Designing a nanobody against a subtilisin inhibitor domain

An arginine, long and positively charged, stood out on a face of beta strands rich in threonines and other small residues. That face belonged to the target, a subtilisin inhibitor domain-containing protein from Amycolatopsis, and the binder was a 123-residue nanobody. All structures and binding changes described here were computed predictions, not laboratory observations.

Target sequence: MPLSTFAAVATLLAVAAPAHHDSSLTLTLRDDAGRIASVTLDCGPAGGSHPQHDRACQTLDSVDGDFDRLPQEQLLCPMIYAPVTATATGHWHARPVGFSRSYPNQCSANAGTASVFDFS

Starting nanobody: EVQLVESGGGVVQPGGSLRLSCAASGFTFSNAWLYWYRQAAGIERELIASISFEGSTTYVDSVKGRFTISRDNSENTMYLQMNSLRAEDTGLYYCAAVVIFDTPYDTRVRIYWGQGTLVTVSS

Here is the predicted structure of the unmutated complex.
């Protein structure tokens, strides 16, 4: 309610300056024609332009930001060869992150990264 | 070959300022995330600031408002402006880079570290 008595409340909301995130990453997908899709993913708290940043952050938390340990999913992917390269750069907490892996198609990339790279 | 060379460290009084530089070579500078780390005696190396390909910055709480990370891609150099220095800022300051290497045949991502430059804040 006039919760407002908490003018305190409202005024100072803008004071949350640039958001603090424990981790910040740039994720990219590049196809064999050189087209690139790119998003930012911030975690702790979740944010960035990744359309599913909450879920992606939860997934990365489960492996402490180690992209090589992301769970592999068994998906029925089409046998279409349309390769993509997934990259992640930035930092997870205090650790710099560098990851790059190629997949035979986007479905395989989603399966191999627990859909962390599902943003194109 | 990739090199990261820090400079600008020195001795300064509390409340003073220093500007550190990290000169980079051997890679396309605009393809790198860049970082400043520091290590005080007996403590693990800690991330203090980072700057993305596009210039977005992050800082740990202990330096926020006092330190500013920046990059000049035309000079292949990253900077750390340190103001209002405190005794607890004393330590060895390292730059680091996460670098993308693209070729027609593959993409690799590698992490590189500098050798460090010493900052001493004492009265």

Residues were numbered sequentially along each chain, not by an antibody scheme. At the start, the binder's CDR1 laid W33 and Y35 around target G90, while framework residues Y37 and L47 met the loop carrying target H91 and A94. CDR3 ran along target P96 to S100 and reached the arginine, R30. Each step edited the best binder so far, called the baseline, and was judged against it.

When Y59L/V98Y was put into the binder in step 1, predicted affinity fell sharply. Binder Y59 in CDR2 had no lasting contact, whereas V98 in CDR3 sat against target T89 and V97. The variant could not be placed reliably and was dropped. A tyrosine may have been too bulky for the valine's space, though the edits were not separated.

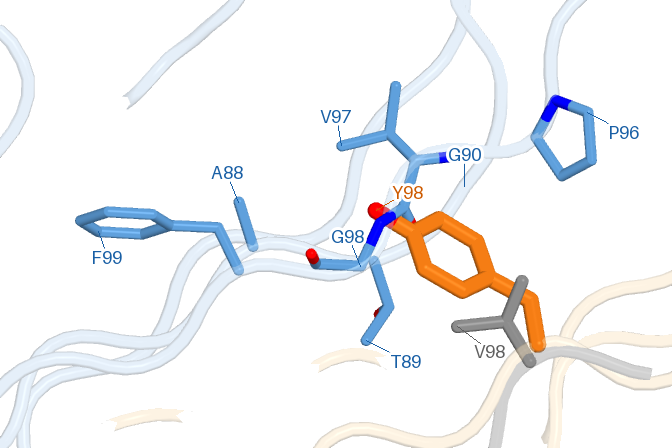
V98Y near target T89, P96 and V97, with the old side chain gray, the new one orange and target residues blue. Each close-up shows one of several predicted models, with close polar atoms joined by dashes; the text follows the consensus of the predictions, so the two can differ.

In step 2, the binder bearing F29Y/W33Y/I111V was predicted to engage the target less tightly than the baseline did. Binder W33 had covered target S24, L25, T26, T89 and G90, and I111 in CDR3 had rested on target P96, while F29 in CDR1 made no regular contact. The new arrangement was uncertain, but shrinking two contact residues plausibly cost buried surface. The baseline stayed.

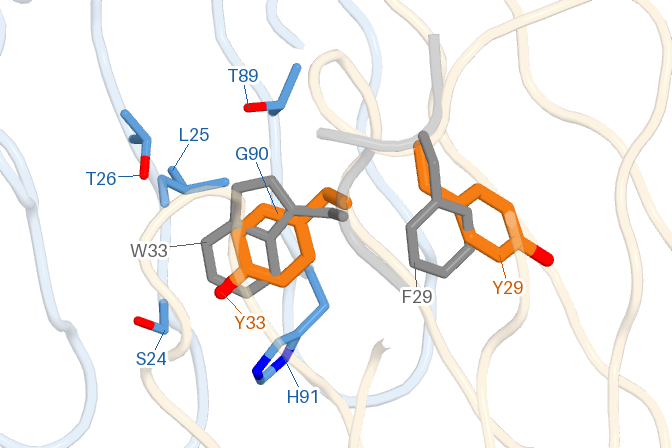
W33Y and F29Y, with target S24, T26 and T89.

The read on step 3, W33Y/V98P/I111V, was probably a large loss in modelled affinity, and no dependable complex emerged. Two edits repeated step 2, now joined by a proline where binder V98 had met target T89 and V97. Proline restricts the backbone and lacks an amide hydrogen, so it may have deepened the loss by distorting the base of CDR3.

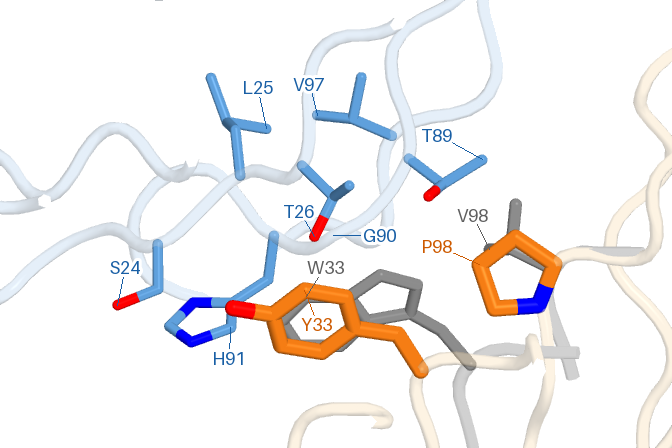
W33Y and V98P, with target T26, T89 and V97.

Predicted affinity after step 4, S50K/T58L/T107N, was greatly reduced. In the binder's CDR2, S50 had grazed target H91 and T58 had hydrogen-bonded to it. In CDR3, T107 had hydrogen-bonded to target R30, leaned on target T85 and made a backbone hydrogen bond with target S100. The variant's position was unresolved, and disturbing either patch could have been responsible.

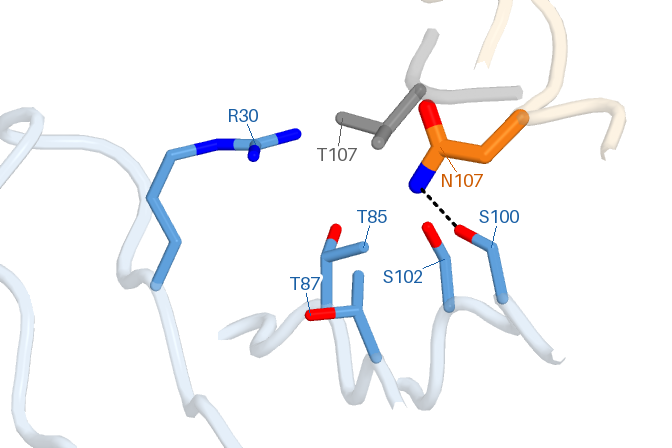
T107N among target R30, T85 and S100.

In step 5, the computed grip of the S50G/T107N variant loosened greatly, again without a trustworthy placement. Binder T58 was intact this time, so suspicion fell on the shared T107N, since asparagine lacks the branched shape and methyl group that may have suited target T85. However, binder position 50 changed in both steps, leaving the cause open. The starting design remained the baseline.

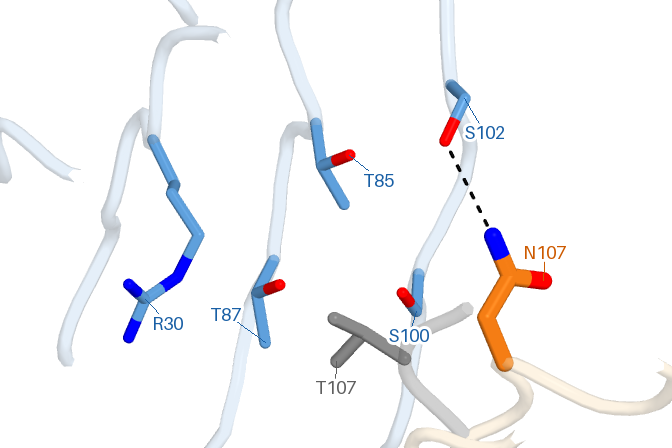
T107N with target R30, T85, T87 and S100.

The predicted effect of step 6, D102E, on binding was favorable. This CDR3 residue formed a salt bridge with target R30 both before and after, while binder F53 in CDR2 lost its contact with target T89. Glutamate's extra methylene may have let the charges meet more comfortably, but the contacts alone did not explain the gain. D102E entered the baseline.

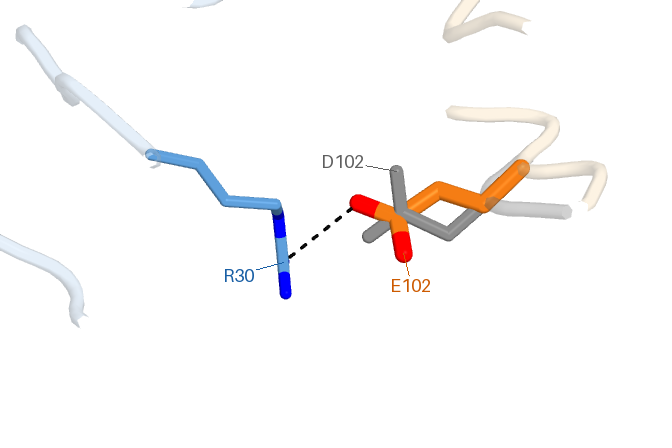
D102E beside target R30.

When E54D/V98T/R110K went into the binder in step 7, predicted affinity rose, and all three edits were carried forward. Binder positions 54 and 110 held no persistent contact in either form. V98 had been touching target T89, P96 and V97; T98 kept the T89 contact and hydrogen-bonded to the V97 backbone. Binder V109 also gained contact with target T87. Threonine offers a hydroxyl on a valine-like frame, an attractive explanation, although this edit was not isolated.

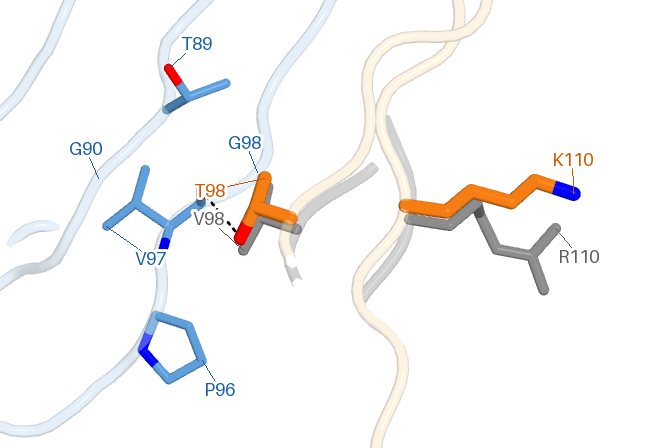
V98T and R110K, with target T89, P96 and V97.

In step 8, the binder bearing Y35R was expected to engage the target far less tightly than the baseline did. Binder Y35 had hydrogen-bonded to the backbone of target G90 and lain against G90 and P96. With arginine, no convincing complex formed in the model. This lone edit suggested that a flexible, charged chain could not replace a flat ring tipped with a hydroxyl.

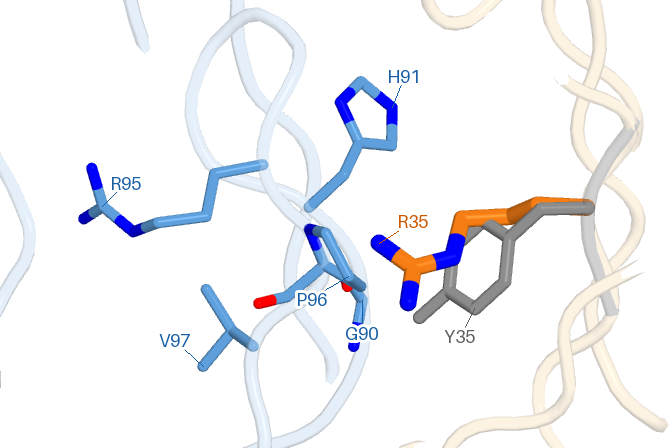
Y35R in an overlay with target G90, H91 and P96.

The verdict on step 9, A32S/E102D/K110R, was probably a loss in computed affinity. Binder positions 32 and 110 made no consistent contact before or after. E102 only brushed target R30 in this baseline, and D102 restored a salt bridge, so the contacts did not account for the result. The direction agreed with step 6, and it showed that gaining a salt bridge need not improve a design. The edits were discarded.

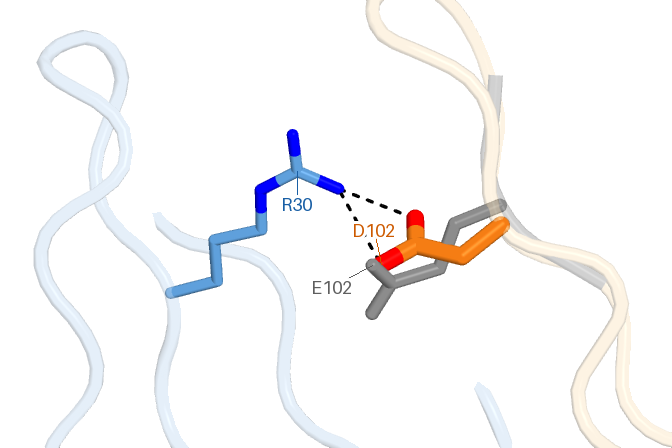
E102D beside target R30.

Modelled affinity after step 10, R108H/I111Q, was much reduced, and the binding geometry became uncertain. In CDR3, R108 had only skimmed target S100, whereas I111 had sat against target P96 and V97. Placing a polar amide on that nonpolar patch seemed the likelier cause, though the histidine could not be excluded.

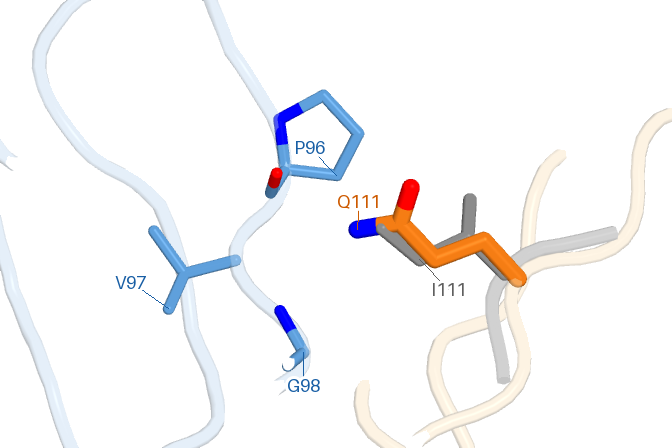
I111Q in an overlay with target P96, V97 and G98.

In step 11, the predicted grip of the T98V/I100Y variant loosened markedly, leaving no reliable picture of its contacts. Both binder residues had rested on target T89, and valine removed the hydroxyl available to the backbone of target V97. Yet earlier baselines had accommodated V98, so crowding by the tyrosine may have accounted for much of the loss.

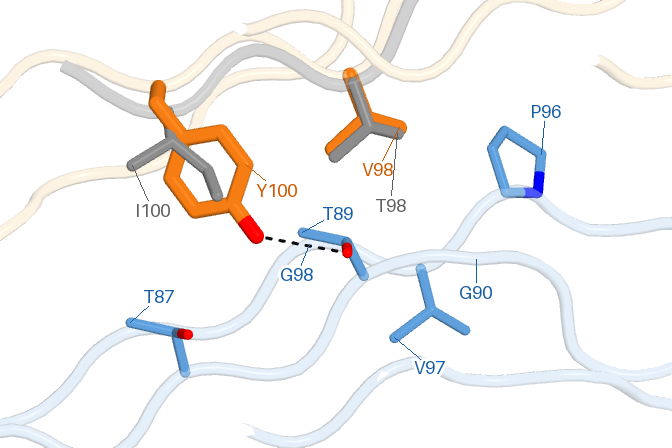
T98V and I100Y, with target T87, T89 and V97.

The computed effect of step 12, W33F/T98L/I111F, on binding was strongly detrimental. The edits shrank the ring over target S24, T89 and G90, removed the hydroxyl near target V97, and put an aromatic ring where isoleucine had met target P96 and V97. The variant found no well-defined placement. All three replacements were hydrophobic, which suggested that greasiness could not substitute for shape and hydrogen bonding.

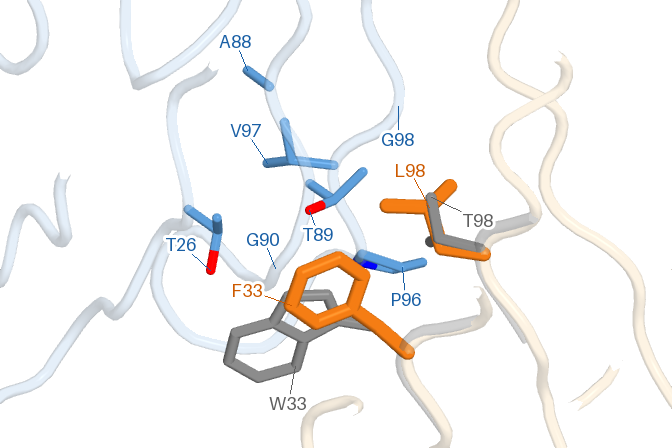
W33F and T98L in an overlay with target T26, T89 and V97.

When E102W/Y105E was introduced in step 13, predicted affinity rose substantially, and the pair joined the baseline. Where binder E102 had made only glancing contact with target R30, W102 lay against both R30 and I36. Binder I111 also gained contact with target G98. An indole can cover an arginine's flat guanidinium group and aliphatic stem while reaching a hydrophobic neighbor, which could explain the gain. Binder position 105, also in CDR3, had no stable contact either way, but its new charge may have contributed.

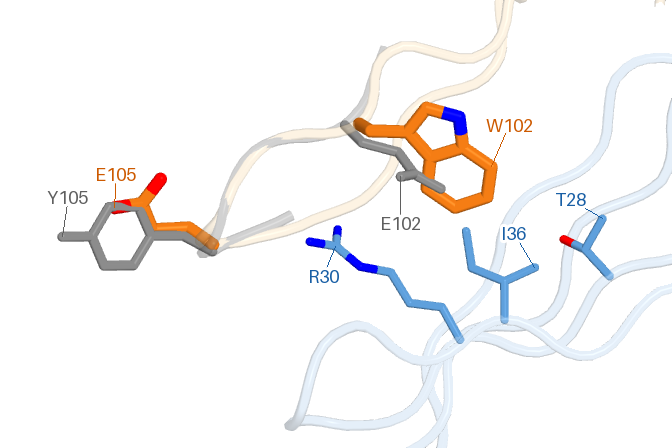
E102W and Y105E in an overlay with target T28, R30 and I36.

In step 14, the binder bearing W102F/I111W was modelled as engaging the target far less tightly than the baseline did, with its orientation in doubt. Phenylalanine offered less surface to target R30 and I36, while tryptophan added bulk where binder I111 had fitted against target P96 and G98. Either could have hurt, and neither was kept.

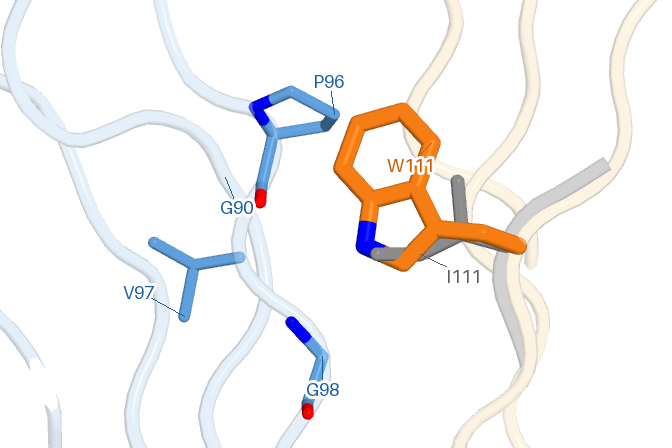
I111W in an overlay with target P96, V97 and G98.

The read on step 15, T98P/W102D/P104G, was probably a steep loss in predicted affinity. The binder gave up the threonine bonded to the backbone of target V97, the indole over target R30 and I36, and a proline that lightly touched R30. No credible complex remained to inspect. Adding one proline and swapping another for glycine may also have reshaped CDR3.

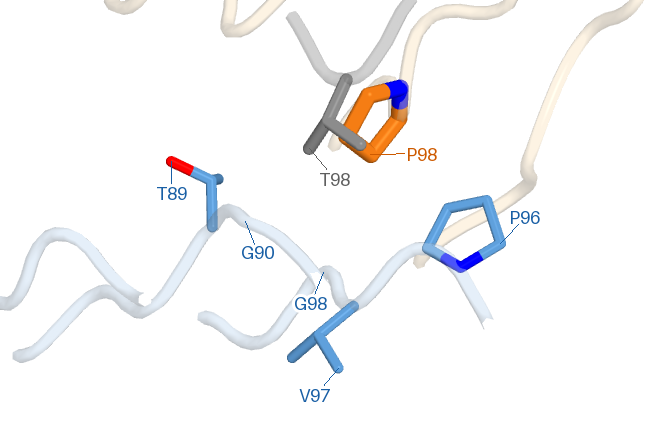
T98P near target T89, P96 and V97.

Expected affinity after step 16, W33L/T103Y/V109T, was severely reduced, so the baseline stood. Binder W33 had spanned its broad patch around target T26 and T89, T103 in CDR3 had made a backbone hydrogen bond with target R30, and V109 had nestled against target T87, G98, F99 and S100. The new contacts could not be established. Lost aromatic surface, added bulk in the loop and a hydroxyl in a packed position were all possible causes.

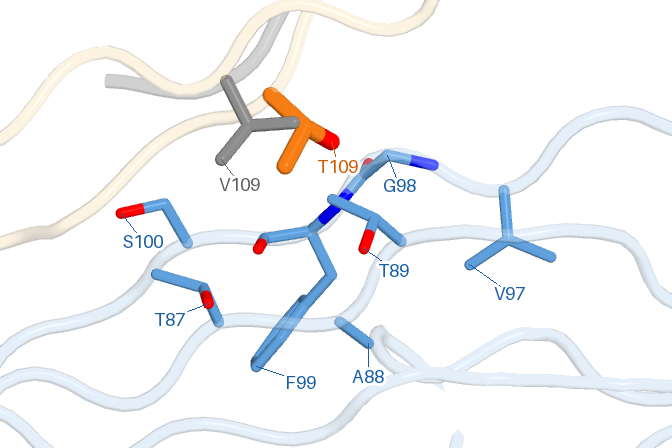
V109T in an overlay with target T87, G98, F99 and S100.

The best design overall was the one made in step 13. It carried E54D/V98T/D102W/Y105E/R110K relative to the start, had a confidently modelled interface, and was predicted to bind far better than the starting nanobody.

Final nanobody: EVQLVESGGGVVQPGGSLRLSCAASGFTFSNAWLYWYRQAAGIERELIASISFDGSTTYVDSVKGRFTISRDNSENTMYLQMNSLRAEDTGLYYCAATVIFWTPEDTRVKIYWGQGTLVTVSS

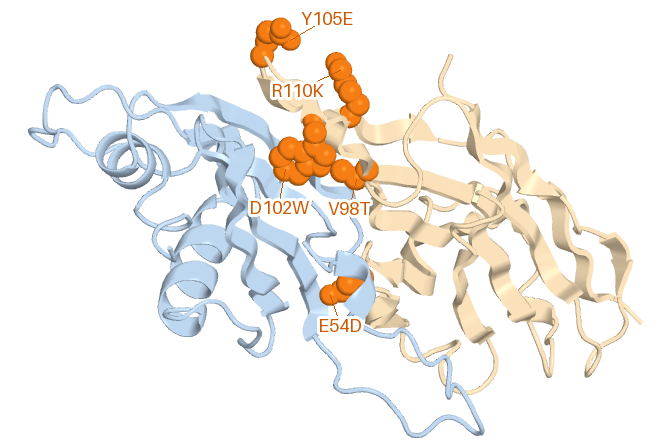
The whole final complex, with the target pale blue, the binder pale orange and side chains that differ from the start as orange spheres.

Taken together, the predictions favored a binder with broad aromatic side chains on two patches: W33 over target S24 to T26, T89 and G90, and W102 over target R30 and I36. The arginine did not require a salt bridge, since the best design met it with an indole and hydrogen bonds from binder T103, D106 and T107. The favored design also bonded to the target's backbone, using binder Y35 for G90, Y37 for A94 and T98 for V97. Along the strands, it used compact, beta-branched side chains: threonine at binder positions 98 and 107, and nonpolar I100, V109 and I111.

The predictions argued against arginine at binder position 35. They also disfavored variants with smaller residues at 33, bulk or proline at 98, aromatic rings at 100 or 111, asparagine at 107, or polar groups at 109 or 111, although those warnings came from combined edits and were less certain for any single position.